# Side-chain replacements in an antibody Fv against a Nocardia monooxygenase

The target is an antibiotic biosynthesis monooxygenase from Nocardia, or possibly one domain of it: MTNLVVVARVSATPADADELERRLRLLSDASKTEPGCLEYEVFRSSEHPERFVSIEKYTDADAFAAHRETEHFHSIGLAQVIPMLATRDIQVYPADSRLG

The starting Fv is the first parent sequence: VH: QVQLQQSGPELVKPGASVKMSCKASGYDFTSRPIGWVKQRTGQGLEWIGEIWPKSGSTYYNEKFKDKATLTADKSSNTAYMQLSSLTSEDSAVYFCARGPGNGSLAFDYWGQGTTVTVSS VL: DIELTQSPASLSASVGETVTITCRASGNSFTTAAWYQQKQGKSPQLLVYKYTNLADGVPSRFSGSGSGTQYSLKINSLQPEDFGSYYCQHVDPDNIYTFGGGTKLEIK

Predicted starting complex, target first:
């Protein structure tokens, strides 16, 4: 099975941006403890500080499914992050589709 | 032997509330979420929401967020669902089910169901 | 909002026949699939997860196929205990679960 790359683009209102960053960091720290999570990093847009992207890498599709079944995904991701989002777009790619 | 044992049938009046239980055994209750599913007579299945017993965190189908309240008691390995402001549309069988594990994103064990009948 | 269209809604078949039930999810979101059997008066039971994986204890005459938004459940050589209702399941990236409308499989 090939590695999966996940690009999750999220935003909040400007007033909520700092709290979203805090919650995204909590989710990132917890997700890095998963055996199948190879990379997890959150970036904040310099031009649009209410916008964030997480770039994640999992060993395969089963590892990404396992990520979605963790307590931290439920208690931080579903319970704290998603309800405060203004926008959200999740893109999932096989890593071997890389052209460069 | 994973088992989910649900409380018995309920006959209730419109406008009231009802609270039902789902007792888990045969696995670590805090290791998996408990999902809840509605089935009206002769109809399909609707996912209501889930609770993660370890933290008490809940996540609801938007349709049910003002109808259902999910709680869990770790000391008794029991999850609960309360339905409020009952109407005839709430008459149904309600199942609890053990949430996904091992990457399945599926419910692998189900309780026997609790029948709620709302009548005047 | 993902709609999950399951067909057929009802099906009559004889013991020994082979039947296929299909589901189609709307949209292009990342997803996975599962199938459940529900006998009259009983709770659902998981048959298939991740499109093709049989749950523990499910006979090999059951098989799942497909990927993405279109998938099927096939039952080879129907047995008397296979009659009942069948439901497909979709789950989106936000962990919202949707079930198909169901297929009632009756003995002819």

All structures and binding effects here are predicted by computation, not measured in a laboratory. Numbering runs sequentially along each chain, and antibody residues are marked VH or VL.

The site is mostly helical, spanning target A61 to I82, with strand residues L4, R88, I90 and V92 alongside. In the starting model, the backbone of VH N102 through L105, in CDR-H3, hydrogen-bonds to target E69. CDR-H2 lies against target T70 to L78, while VL reaches target D62, F64, R68 and the strand surface.

## Step 1: VH G101S and VH N102P

With VH G101S and N102P, predicted binding is much weaker, and no reliable complex emerges. In the parent sequence, VH G101 only grazes target E69, while VH N102 bonds to it through the backbone. Proline lacks an amide hydrogen and serine has less backbone freedom than glycine, so either could disturb CDR-H3.

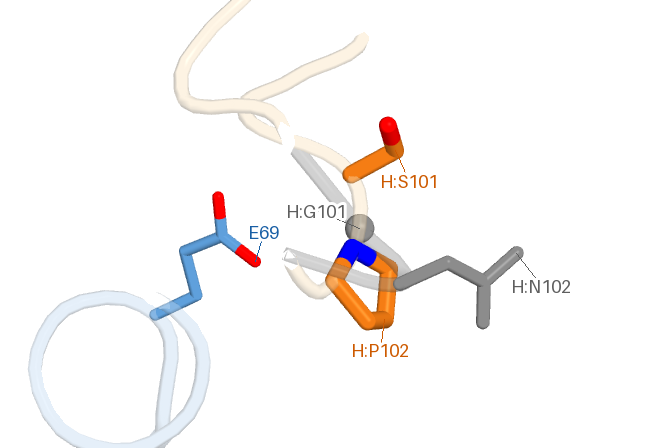
VH G101S and N102P near target E69, with old side chains gray, new ones orange and target residues blue. In every panel, a dashed line is a polar contact in that particular model; some don't hold up in repeat predictions, and the text doesn't count them.

## Step 2: VH Y59R

VH Y59R weakens predicted binding. The CDR-H2 tyrosine rests on target L78. Arginine keeps that contact and adds target H74, but VH S57 stops packing against target S75. A flexible, charged side chain may be a poorer partner for leucine than a ring is.

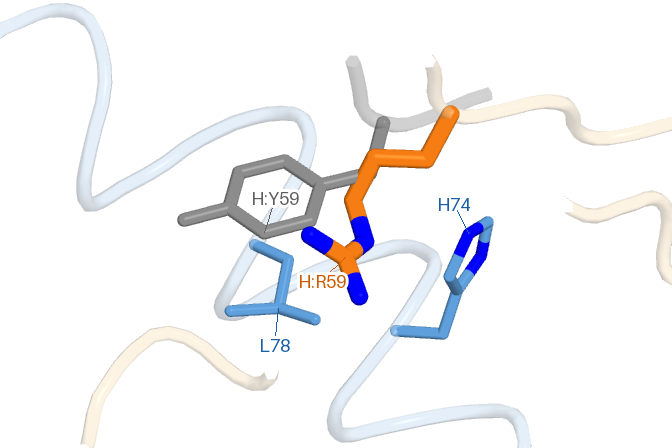
VH Y59R beside target H74 and L78.

## Step 3: VH L105K

VH L105K is computed to be highly unfavorable, leaving no dependable pose. This CDR-H3 leucine fits against target A65, R68 and E69. Although lysine could in principle pair with the glutamate, the leucine's nonpolar shape probably matters more.

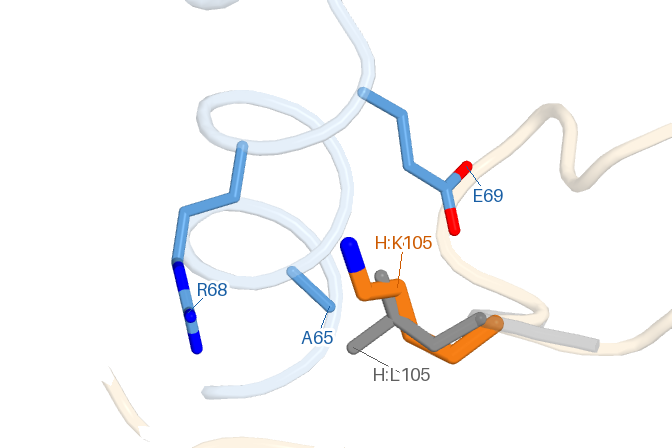
VH L105K with target A65, R68 and E69.

## Step 4: VH W52Y and VL D92G

Predicted binding is far weaker with VH W52Y and VL D92G, and the Fv cannot be placed with confidence. VH W52 covers target T70, E71 and H74, and the backbone of VL D92 bonds to target R68. A smaller ring may cover too little, or glycine may loosen CDR-L3; the pair does not reveal which.

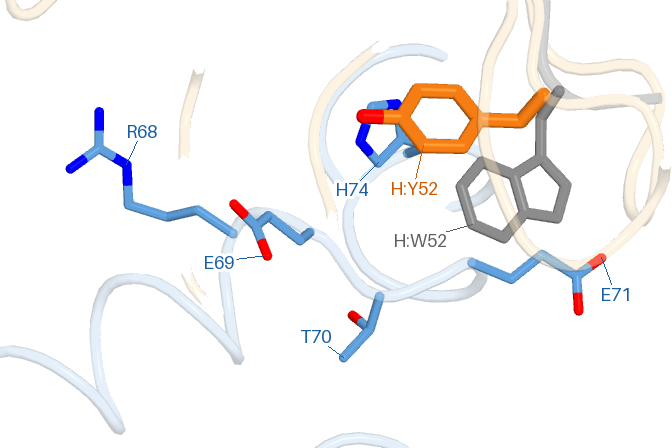
VH W52Y, with the variant overlaid on the parent pose, near target R68 to E71 and H74.

## Step 5: VH P100E

The replacement VH P100E is computed to be unfavorable. Proline packs against target E69, whereas glutamate scarcely reaches it. VH L105 also loses target A65, although VL K50 gains packing with target D62. Losing proline's rigidity may unsettle CDR-H3, and like charges may repel.

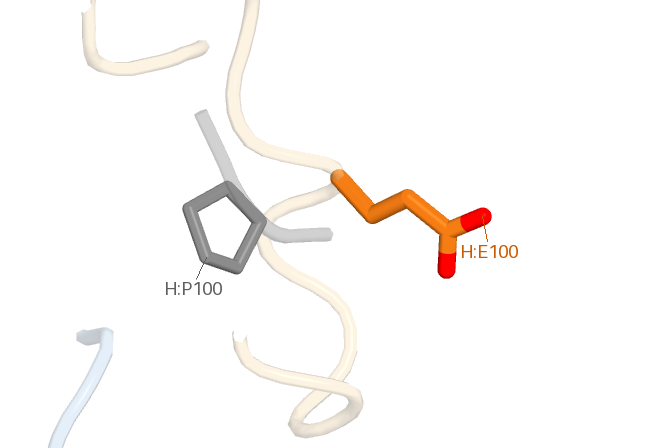
VH P100E, with the parent overlaid on the new pose and no target residue close enough to draw.

## Step 6: VH G101L and VL K50E

Combining VH G101L with VL K50E makes predicted binding much weaker, with no credible pose. VL K50, in CDR-L2, forms a salt bridge with target D62, which glutamate would be expected to repel. Leucine might also crowd the CDR-H3 loop near target E69, so the cause remains open.

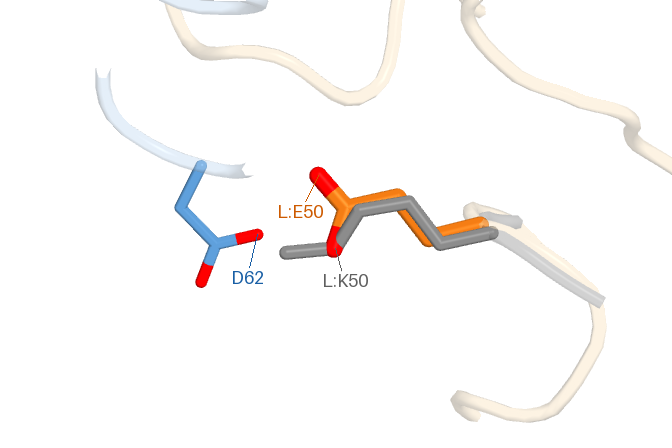
VL K50E, with the variant overlaid on the parent pose, beside target D62.

## Step 7: VL F30Y and VL T32R

With VL F30Y and T32R in CDR-L1, predicted binding is stronger. Tyrosine keeps the phenylalanine's packing on target F64 and V92. Threonine makes no lasting contact, but arginine forms a salt bridge with target D62 and lies against target A65. VH S55 also gains a hydrogen bond to target S75.

Added charge complementarity is a plausible explanation, though neither replacement is tested alone. Both enter the parent sequence.

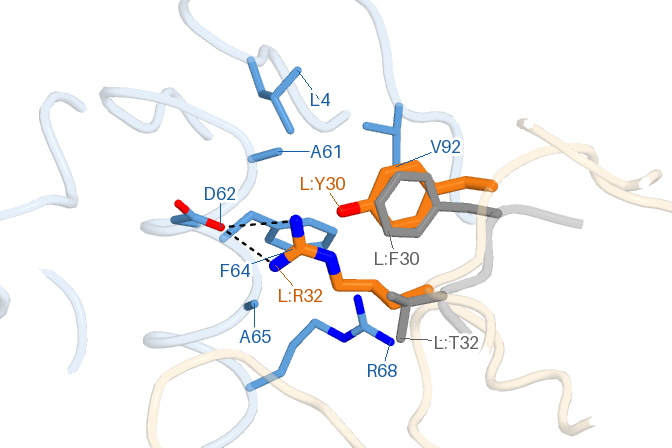
VL F30Y and T32R among target residues including D62, F64, A65 and V92.

## Step 8: VH L105I

Predicted binding is weaker with VH L105I. Isoleucine keeps the backbone bond to target E69 but loses the leucine's packing on target A65, R68 and E69. Other losses include the salt bridge from VH K54 to target E71 and the contact of VL R32 with target A65. Isoleucine branches nearer the backbone, suggesting that this spot selects for shape as well as hydrophobicity.

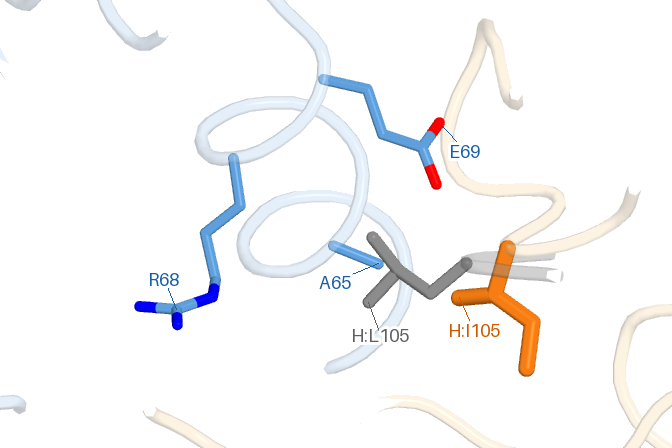
VH L105I with target A65, R68 and E69.

## Step 9: VL K50I and VL N95L

Together, VL K50I and N95L are computed to be very unfavorable, and the pose shifts. Isoleucine cannot form the salt bridge to target D62. VL N95, in CDR-L3, hydrogen-bonds to the side chain and backbone of target R68 and touches target L78; leucine ends up against target R9 and V53 instead. These polar contacts may help hold the Fv's orientation.

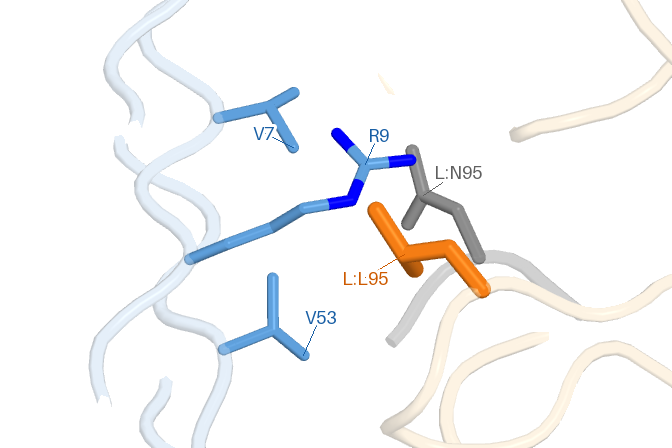
VL N95L, with the parent overlaid on the new pose, near target V7, R9 and V53.

## Step 10: VL Y30L

VL Y30L leaves predicted binding about the same. Leucine keeps target V92, trades target F64 for I90, and makes a backbone bond to target R68. Nearby, VL P93 and D94 lose packing, while VL P93 gains a backbone bond to target R88. Gains and losses appear to balance, so a ring seems optional here. The parent sequence keeps tyrosine.

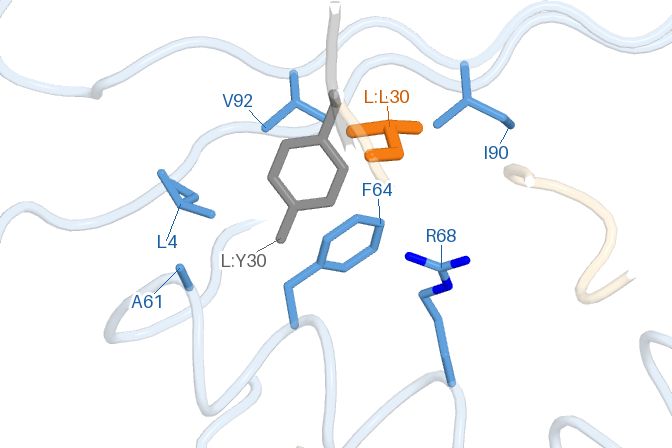
VL Y30L among target residues including F64, R68, I90 and V92.

## Step 11: VH S57F and VL D94S

The pair VH S57F and VL D94S greatly weakens predicted binding. VH S57 hydrogen-bonds to target S75, whereas phenylalanine lies on target H74, L78 and A79. VL D94 has a salt bridge to target R88 and packs on it and target I82; serine retains only hydrogen bonding to the arginine. The new nonpolar contacts apparently cannot repay what the pair removes.

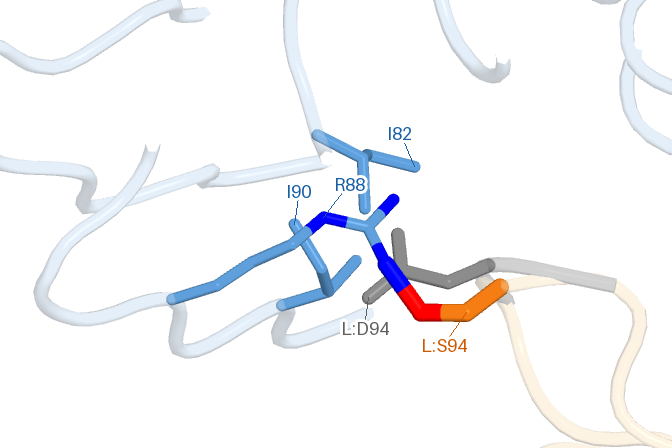
VL D94S near target I82, R88 and I90.

## Step 12: VL N95Y

VL N95Y is computed to be unfavorable. Tyrosine spreads across target R68, F73, H74 and L78 but gives up the asparagine's hydrogen bonds to target R68. Contacts shift elsewhere too, with VL Y30 losing target F64. Like the leucine variant, this suggests that a compact amide suits the position better than nonpolar bulk.

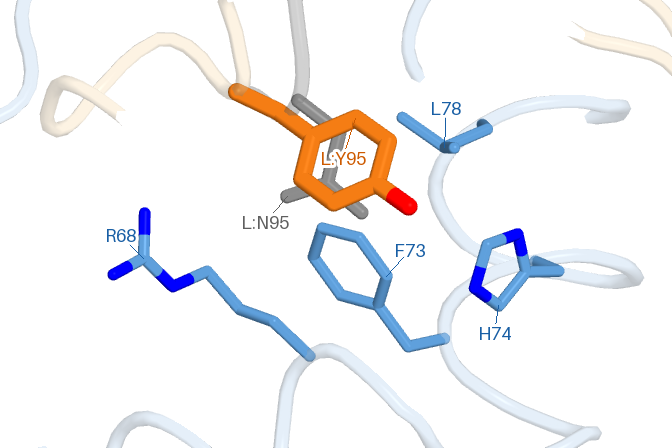
VL N95Y with target R68, F73, H74 and L78.

## Step 13: VH P100R and VH G101H

Predicted binding becomes much weaker with VH P100R and G101H. Both new residues merely brush target E69, so the proline's packing disappears with no salt bridge in return. VH E50 also loses its hydrogen bond to target H74. Since both acidic and basic variants at VH 100 fare worse, loop shape may matter more than charge, though the histidine could contribute here.

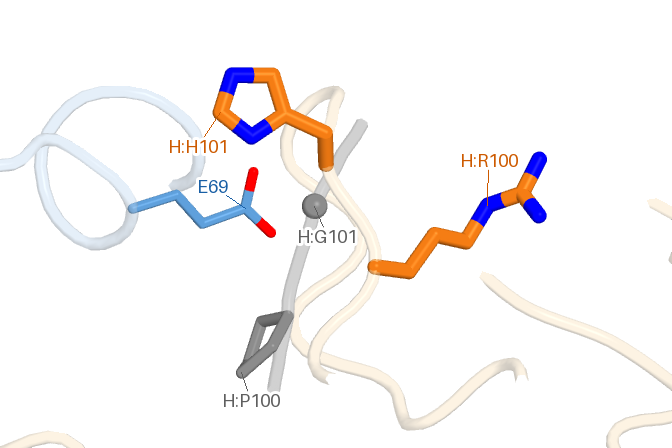
VH P100R and G101H near target E69.

## Step 14: VH Y59F and VH L105R

VH Y59F with L105R is computed to be strongly unfavorable. Phenylalanine retains the tyrosine's contact with target L78. Arginine gains a salt bridge to target E69 but loses the leucine's packing on target R68, and several CDR-H2 contacts rearrange. The result fits a preference for leucine at VH 105, although the lost tyrosine hydroxyl may also count.

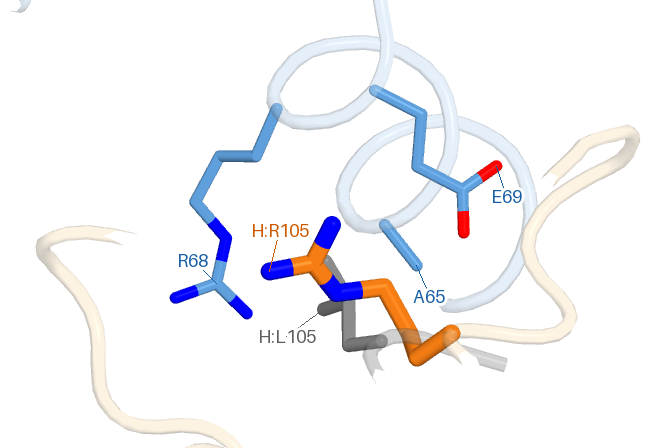
VH L105R with target A65, R68 and E69.

## Step 15: VL P93L

VL P93L gives stronger predicted binding. The CDR-L3 proline packs only on target I90. Leucine reaches target F64, I90 and V92, and its backbone hydrogen-bonds to target R88. VL D94 loses packing but keeps its salt bridge, and VH P33 leaves target H74. Fuller coverage of the hydrophobic patch probably outweighs these losses, and the replacement is kept.

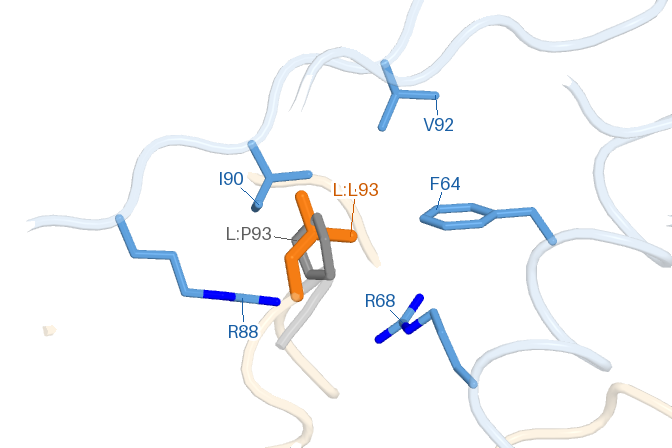
VL P93L among target F64, R68, R88, I90 and V92.

## The resulting design

The best design carries VL F30Y, T32R and P93L. Its modelled interface is confident, and its predicted binding is much stronger than that of the starting Fv.

Its sequence is: VH: QVQLQQSGPELVKPGASVKMSCKASGYDFTSRPIGWVKQRTGQGLEWIGEIWPKSGSTYYNEKFKDKATLTADKSSNTAYMQLSSLTSEDSAVYFCARGPGNGSLAFDYWGQGTTVTVSS VL: DIELTQSPASLSASVGETVTITCRASGNSYTRAAWYQQKQGKSPQLLVYKYTNLADGVPSRFSGSGSGTQYSLKINSLQPEDFGSYYCQHVDLDNIYTFGGGTKLEIK

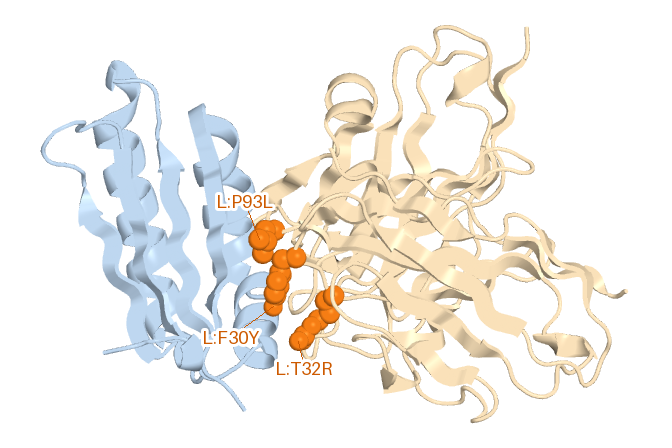
The whole final complex, with the target pale blue, the Fv pale orange and side chains that differ from the start as orange spheres.

## What this target wants from a binder

The predictions favor an intact CDR-H3 presenting its backbone to target E69, with proline at VH 100 and leucine at VH 105. Keeping VH G101 and W52 is prudent, though each is changed only in unfavorable pairs. VH Y59 is preferred to arginine against target L78.

On VL, they favor positive charges at 32 and 50 facing target D62, asparagine at 95 for target R68 and, more tentatively, aspartate at 94 for target R88. The patch formed by target F64, I90 and V92 suits leucine at VL 93 and accepts tyrosine or leucine at VL 30.

The models argue against charged or beta-branched residues at VH 105, against reshaping CDR-H3, and against trading established hydrogen bonds and salt bridges for bulk.